The target was FabZ, the 3-hydroxyacyl-[acyl-carrier-protein] dehydratase of Geotalea uraniireducens.

Target sequence: MDINEIMKILPHRFPFLMVDRIVEMEPGKRCVGLKNVTINEPFFQGHFPGHPVMPGVLIVEAMAQVAGIMAYLASDDETRKKVSYFMAIDNAKFRKPVFPGDQLRIEVETIFSRRGIWSVAGKAYVDGVLATEAELKATFAEKAK

Starting antibody Fv, with heavy (HC) and light (LC) chains each numbered sequentially: VH: QVQLQESGPGLVKPSETLSLTCTVSGFKISYYSWHWVRQAPGKGLEWLGVIYGDGNTYYNTPFTSRLTISVDTSKNQFSLKLSSVTAADTAVYYCARITFRGDVHWGQGTLVTVSS VL: EIVLTQSPDFQSVTPKEKVTITCRASQSVDQYLHWYQQKPDQSPKLLIKHTNKLESGIPSRFSGSGSGTDFTLTINSLEAEDAATYYCQQNLQVPLTFGQGTKLEIK

No affinity was measured here, and the structures and outcomes are all predictions.

The first variant carried LC Q93N in CDR-L3, where the glutamine only grazed target G128 and V129. Computed binding went up. The asparagine rested against V129 and hydrogen-bonded to the backbone of target L130, probably because a side chain one methylene shorter put its amide at the proper distance. This became the parent sequence.

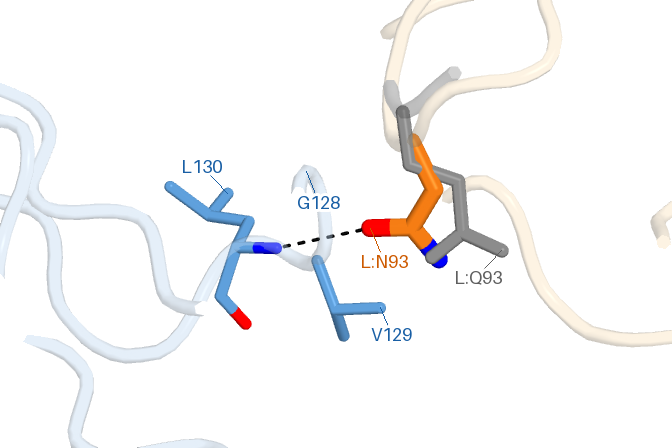
LC Q93N beside target G128, V129 and L130, with the old side chain gray, the new one orange and the target blue. The close-ups each come from a single predicted structure, whose polar contacts are dashed; only those that persist from model to model count as bonds in the text.

HC Y52F removed the hydroxyl from a CDR-H2 tyrosine that lay against target R105. Computed binding was essentially unchanged, and the parent sequence stayed. Phenylalanine made the same contact, suggesting that the ring was sufficient here.

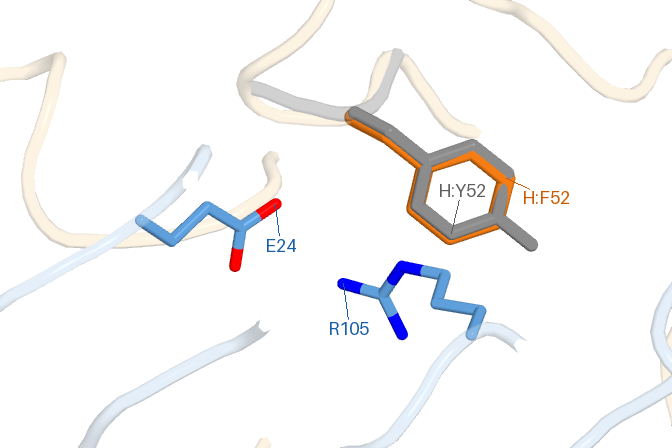
HC Y52F with target E24 and R105.

Next, HC Y52F was combined with HC Y31Q and LC T51A. In CDR-H1, HC Y31 had packed against target M25 and E26 and made a backbone hydrogen bond to R30, while LC T51, in CDR-L2, had no consistent contact. The variant was far inferior by the score and was dropped. It could not be placed reliably on the target, so no contacts explained the loss.

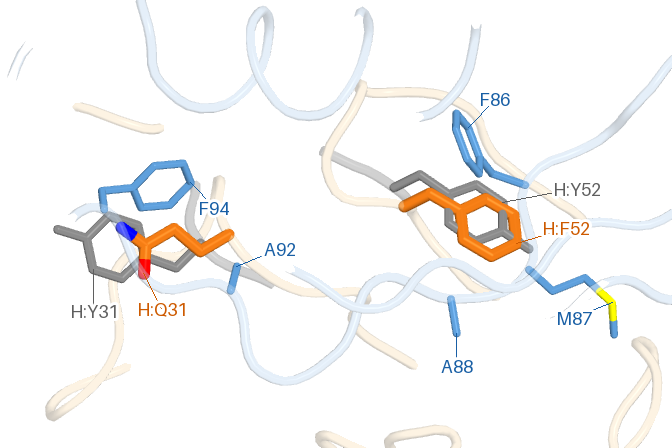
HC Y31Q and Y52F near target F86, M87, A88, A92 and F94, with the parent superposed on the variant's pose.

LC N93D put a carboxylate in place of the amide that met target V129 and the L130 backbone. Computed binding fell steeply, leaving no trustworthy pose. Aspartate has nearly the shape of asparagine, but its side chain cannot donate a hydrogen bond, and it may have forced an unpaired charge against the target backbone. The asparagine was kept.

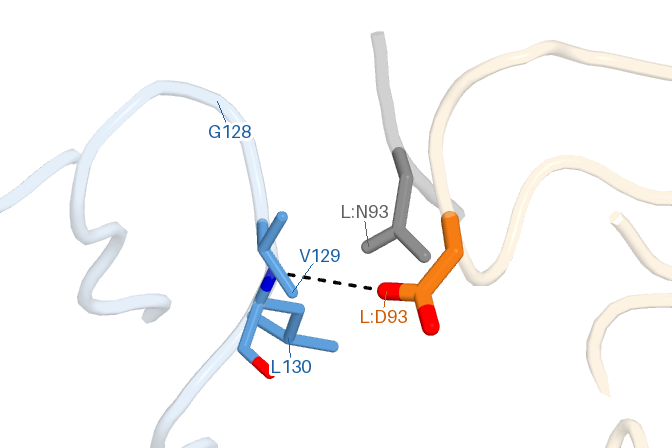
LC N93D with target G128, V129 and L130.

Another variant joined LC N93D to HC S30T and LC V94Y. HC S30 had brushed target V23, E24 and M25, and LC V94 had sat on target G128, with a hydrogen bond between their backbones. The set was predicted to destabilize the complex severely, and the binding mode was uncertain. The aspartate alone had done similar damage, so this said little about its companions.

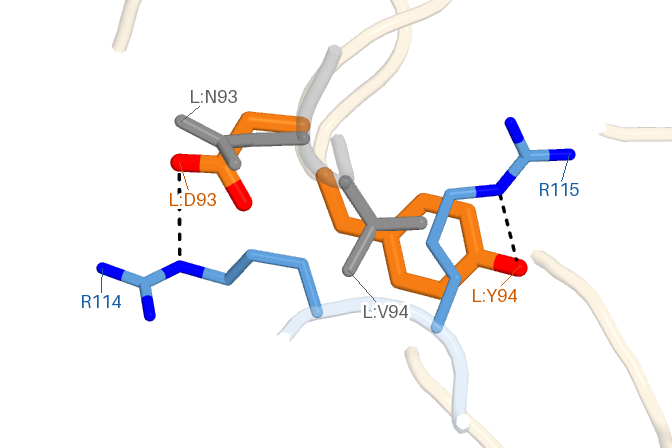
LC N93D and V94Y near target R114 and R115, with the parent superposed on the variant's pose.

HC S30M, HC G53I and LC Y32R came together. Beyond the lightly engaged serine, these replaced a CDR-H2 glycine with a backbone hydrogen bond to target E24, and a CDR-L1 tyrosine that packed against and hydrogen-bonded to target K123 and E133. Computed binding went down sharply, with no dependable pose. Isoleucine may have crowded the glycine's space, or arginine may have been repelled by K123, but neither was tested alone.

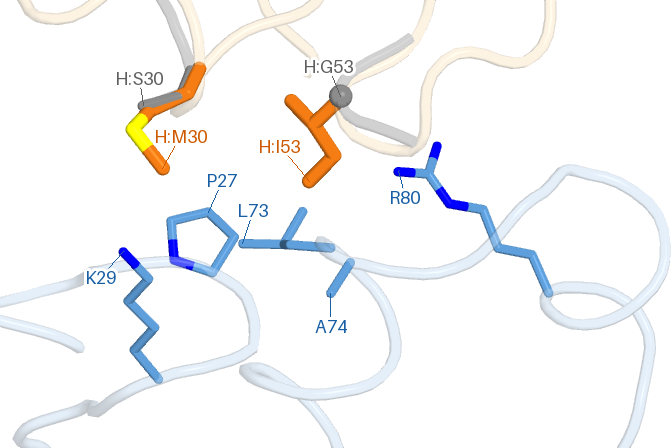
HC G53I and S30M near target P27, K29, L73, A74 and R80, with the parent overlaid on the variant's pose.

HC Y32H was then paired with LC V94Y, at the contact with target G128. The CDR-H1 tyrosine had hydrogen-bonded to target E26 and lain across E26 and R30. This variant was inferior by the score and was set aside. Histidine kept the hydrogen bond and the R30 contact but no longer packed against E26, and neighboring HC Y31 lost its hold on target M25 and R30. Since LC Y94 reproduced the valine's contacts, the smaller ring in CDR-H1 seemed the likelier cause.

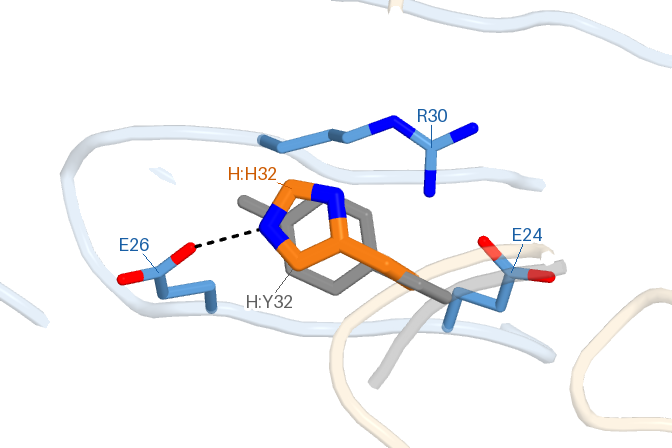
HC Y32H with target E24, E26 and R30.

The next variant combined HC Y31Q, HC R101M and LC V94Y. The arginine, in CDR-H3, had leaned on target E109 and I111, the tyrosine on M25 and E26, and the valine on G128. Together the substitutions were predicted to stabilize the complex, and all three entered the parent sequence. HC Q31 packed against M25 and hydrogen-bonded to its backbone, HC M101 made a backbone hydrogen bond to E109, and LC Y94 preserved the G128 contacts. Nearby, HC S33 gained a hydrogen bond to target R30, and HC Y52 reached target E24 and V32. The added hydrogen bonds plausibly helped, although no single substitution could be credited.

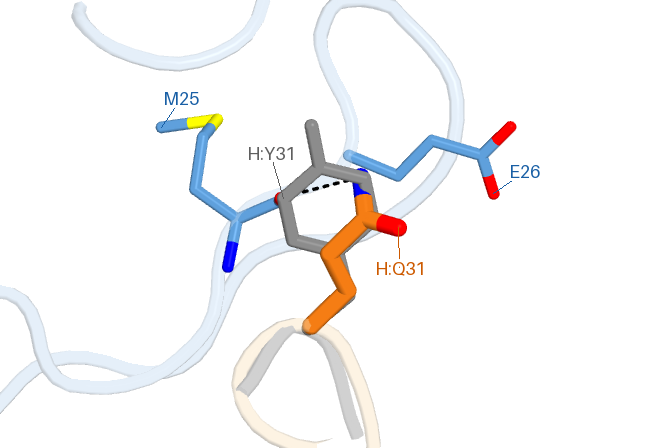
HC Y31Q with target M25 and E26.

HC S30G, HC Y52F and LC V29I followed. The serine still only skimmed the target and LC V29 had no lasting contact, but HC Y52 now touched target E24, V32, R105 and E107, hydrogen-bonding to E107. Computed binding went down. Phenylalanine retained only R105, and CDR-H1 lost packing against target M25 and E26. Those losses apparently outweighed new contacts from HC F100 to target K123 and Y125.

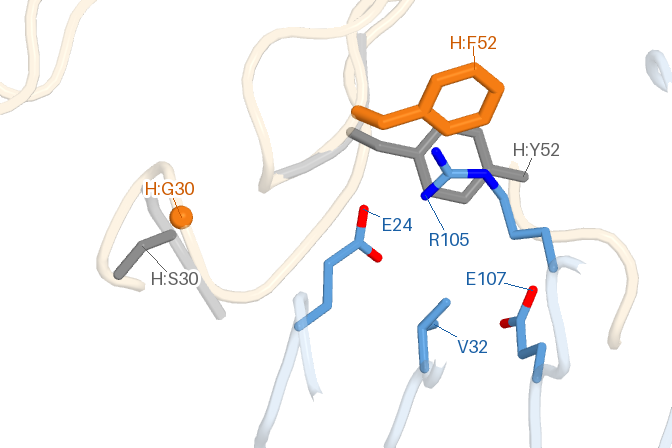
HC Y52F and S30G with target E24, V32, R105 and E107.

A related variant combined HC S30G and Y52F with HC Y32H, replacing the ring that covered target E26 and R30. By the score it was inferior to the parent sequence. Histidine kept only packing against E26, HC F52 again touched only target R105, and HC F27 came away from E26. HC R97 gained a salt bridge to E26 but also approached the like-charged R30, which may have limited any compensation.

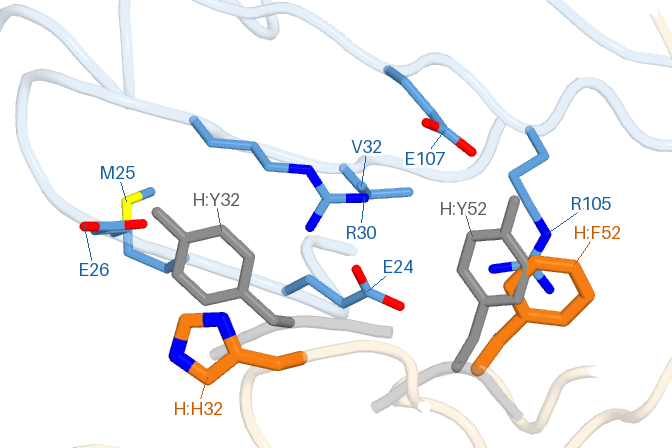
HC Y52F and Y32H with target E24, E26, R30, R105 and E107.

HC Q31Y, Y52R and Y58R restored the tyrosine facing target M25 and put two arginines into CDR-H2. HC Y52 had covered the patch around target R105, while HC Y58 had touched target D127 and G128 and hydrogen-bonded to the G128 backbone. Computed binding dropped greatly, and no reliable pose emerged. Repulsion between HC R52 and target R105 was one possible reason, but the three effects could not be separated.

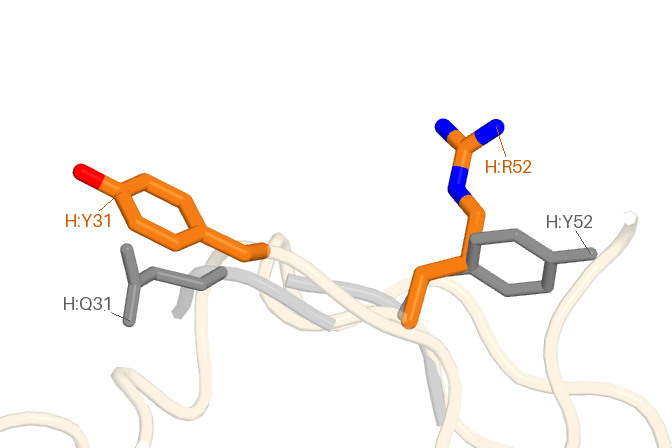
HC Y52R and Q31Y, with the parent overlaid on the variant's pose and no target residue close enough to draw.

HC Y52F was next paired with LC Y32D, changing the tyrosine around target R105 and E107 and the one against target K123 and E133. The pair was superior by the score and joined the parent sequence. LC D32 formed a salt bridge with K123 despite sitting near the like-charged E133. HC F52 kept only R105, HC S33 switched its hydrogen bond from target R30 to R105, and HC Q31 added a backbone-to-backbone bond with target M25. The salt bridge was an attractive explanation, as HC Y52F had shown no benefit before, but the aspartate was never tested alone.

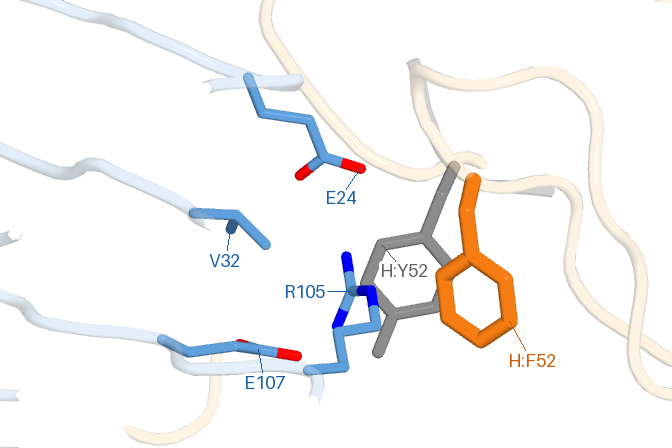
HC Y52F with target E24, V32, R105 and E107.

HC F100H altered the CDR-H3 ring that lay across target E107, E109, A121 and K123, at a residue with a backbone hydrogen bond to E109. It was predicted to destabilize the complex greatly. Histidine touched and hydrogen-bonded to K123 alone, and HC Q31 also lost its bonds to target M25. This patch, though rich in charges, probably presented the aliphatic parts of its side chains and so suited a nonpolar ring. Phenylalanine stayed.

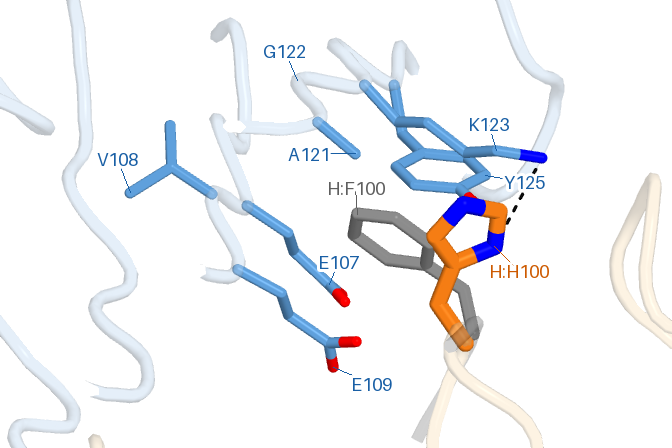
HC F100H with target E107, V108, E109, A121, G122, K123 and Y125.

HC Q31K replaced the glutamine that held the target M25 backbone through two hydrogen bonds. Computed binding went far down. Lysine made only glancing contact with target E24 and M25, while HC F27 and Y32 lost interactions with target E26. A long, charged side chain apparently could not settle against M25 as glutamine or tyrosine had, loosening the loop around it.

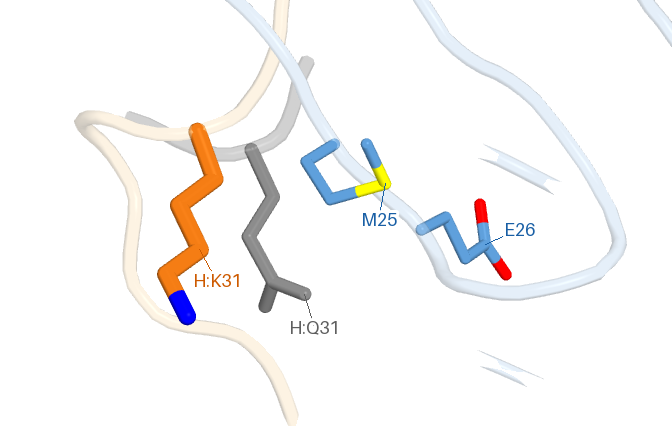
HC Q31K with target M25 and E26.

HC Y58L shortened a CDR-H2 side chain that by now rested only on target G128. Computed binding held about level, so the tyrosine was retained. Leucine scarcely reached G128, and HC D54 regained a salt bridge with target R105. Either the ring contributed little or the two changes offset each other.

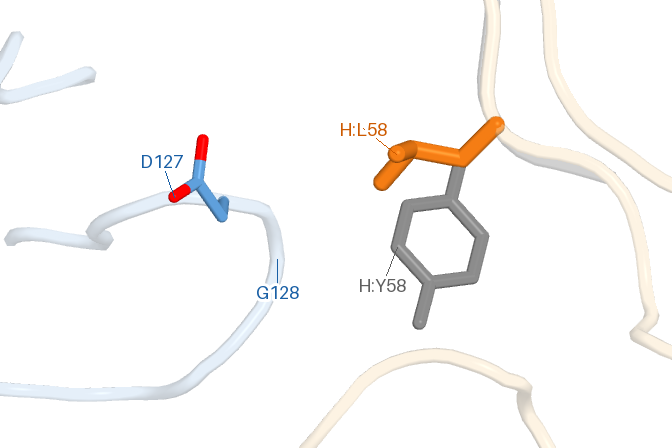
HC Y58L with target D127 and G128.

HC S30G, HC G102M and LC T51A changed a serine that grazed target V23 and E24, and two residues, in CDR-H3 and CDR-L2, without persistent target contacts. Computed binding went up slightly, and the substitutions were kept. HC G30 remained marginal and the other two still made no regular contact, so the interface did not explain the small gain.

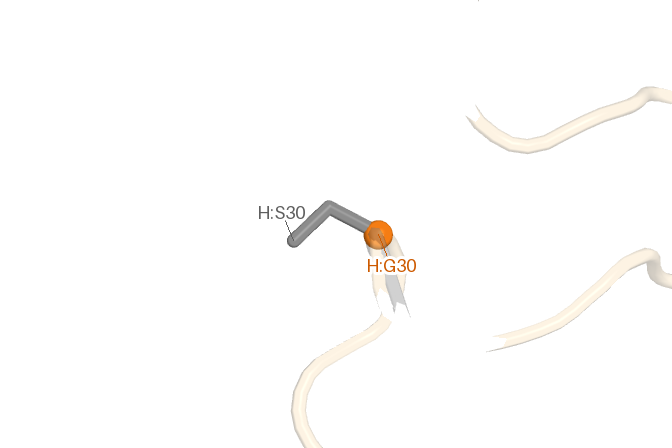
HC S30G, with no target residue close enough to draw.

That variant was the best overall, far superior to the starting Fv by the score and with a confidently modelled interface. It carried HC S30G, Y31Q, Y52F, R101M and G102M, and LC Y32D, T51A, Q93N and V94Y.

Final sequence: VH: QVQLQESGPGLVKPSETLSLTCTVSGFKIGQYSWHWVRQAPGKGLEWLGVIFGDGNTYYNTPFTSRLTISVDTSKNQFSLKLSSVTAADTAVYYCARITFMMDVHWGQGTLVTVSS VL: EIVLTQSPDFQSVTPKEKVTITCRASQSVDQDLHWYQQKPDQSPKLLIKHANKLESGIPSRFSGSGSGTDFTLTINSLEAEDAATYYCQQNLNYPLTFGQGTKLEIK

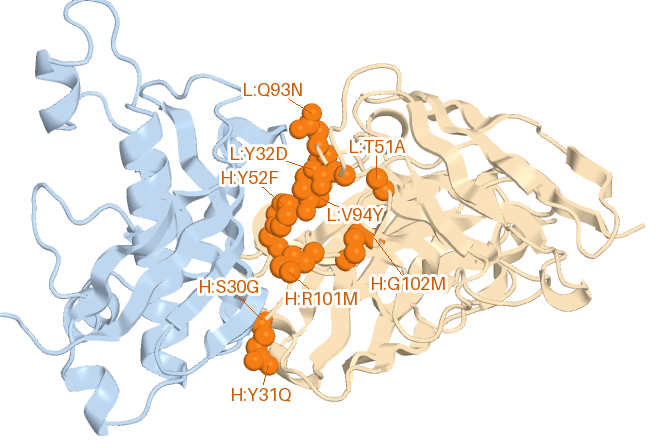
The final complex, with the target pale blue, the binder pale orange and side chains that differ from the start as orange spheres.

Overall, the predictions favored a binder that laid aromatic rings across the target's strands and offered neutral amides to its exposed backbone. The clearest preferences were phenylalanine at HC 100, over target E107, E109, A121 and K123, asparagine at LC 93 for the target L130 backbone, and glutamine rather than lysine at HC 31 for target M25. Combined substitutions gave weaker support to tyrosine at HC 32 against target E26 and R30, methionine at HC 101 against target E109 and I111, and aspartate at LC 32 beside target K123. HC 52 accepted tyrosine or phenylalanine against target R105, and LC 94 kept its backbone bond to target G128 with valine or tyrosine. The salt bridges from LC D30 to target K93 and R95 were present at both start and finish but were never probed.

The predictions argued against aspartate at LC 93, lysine at HC 31 and histidine at HC 100, and less certainly against histidine at HC 32, bulk at HC 53 and arginine at HC 52, HC 58 or LC 32. Context mattered too, since HC Y31Q, HC Y52F and LC T51A together sharply lowered computed binding in an early parent sequence, yet all three belonged to the best design.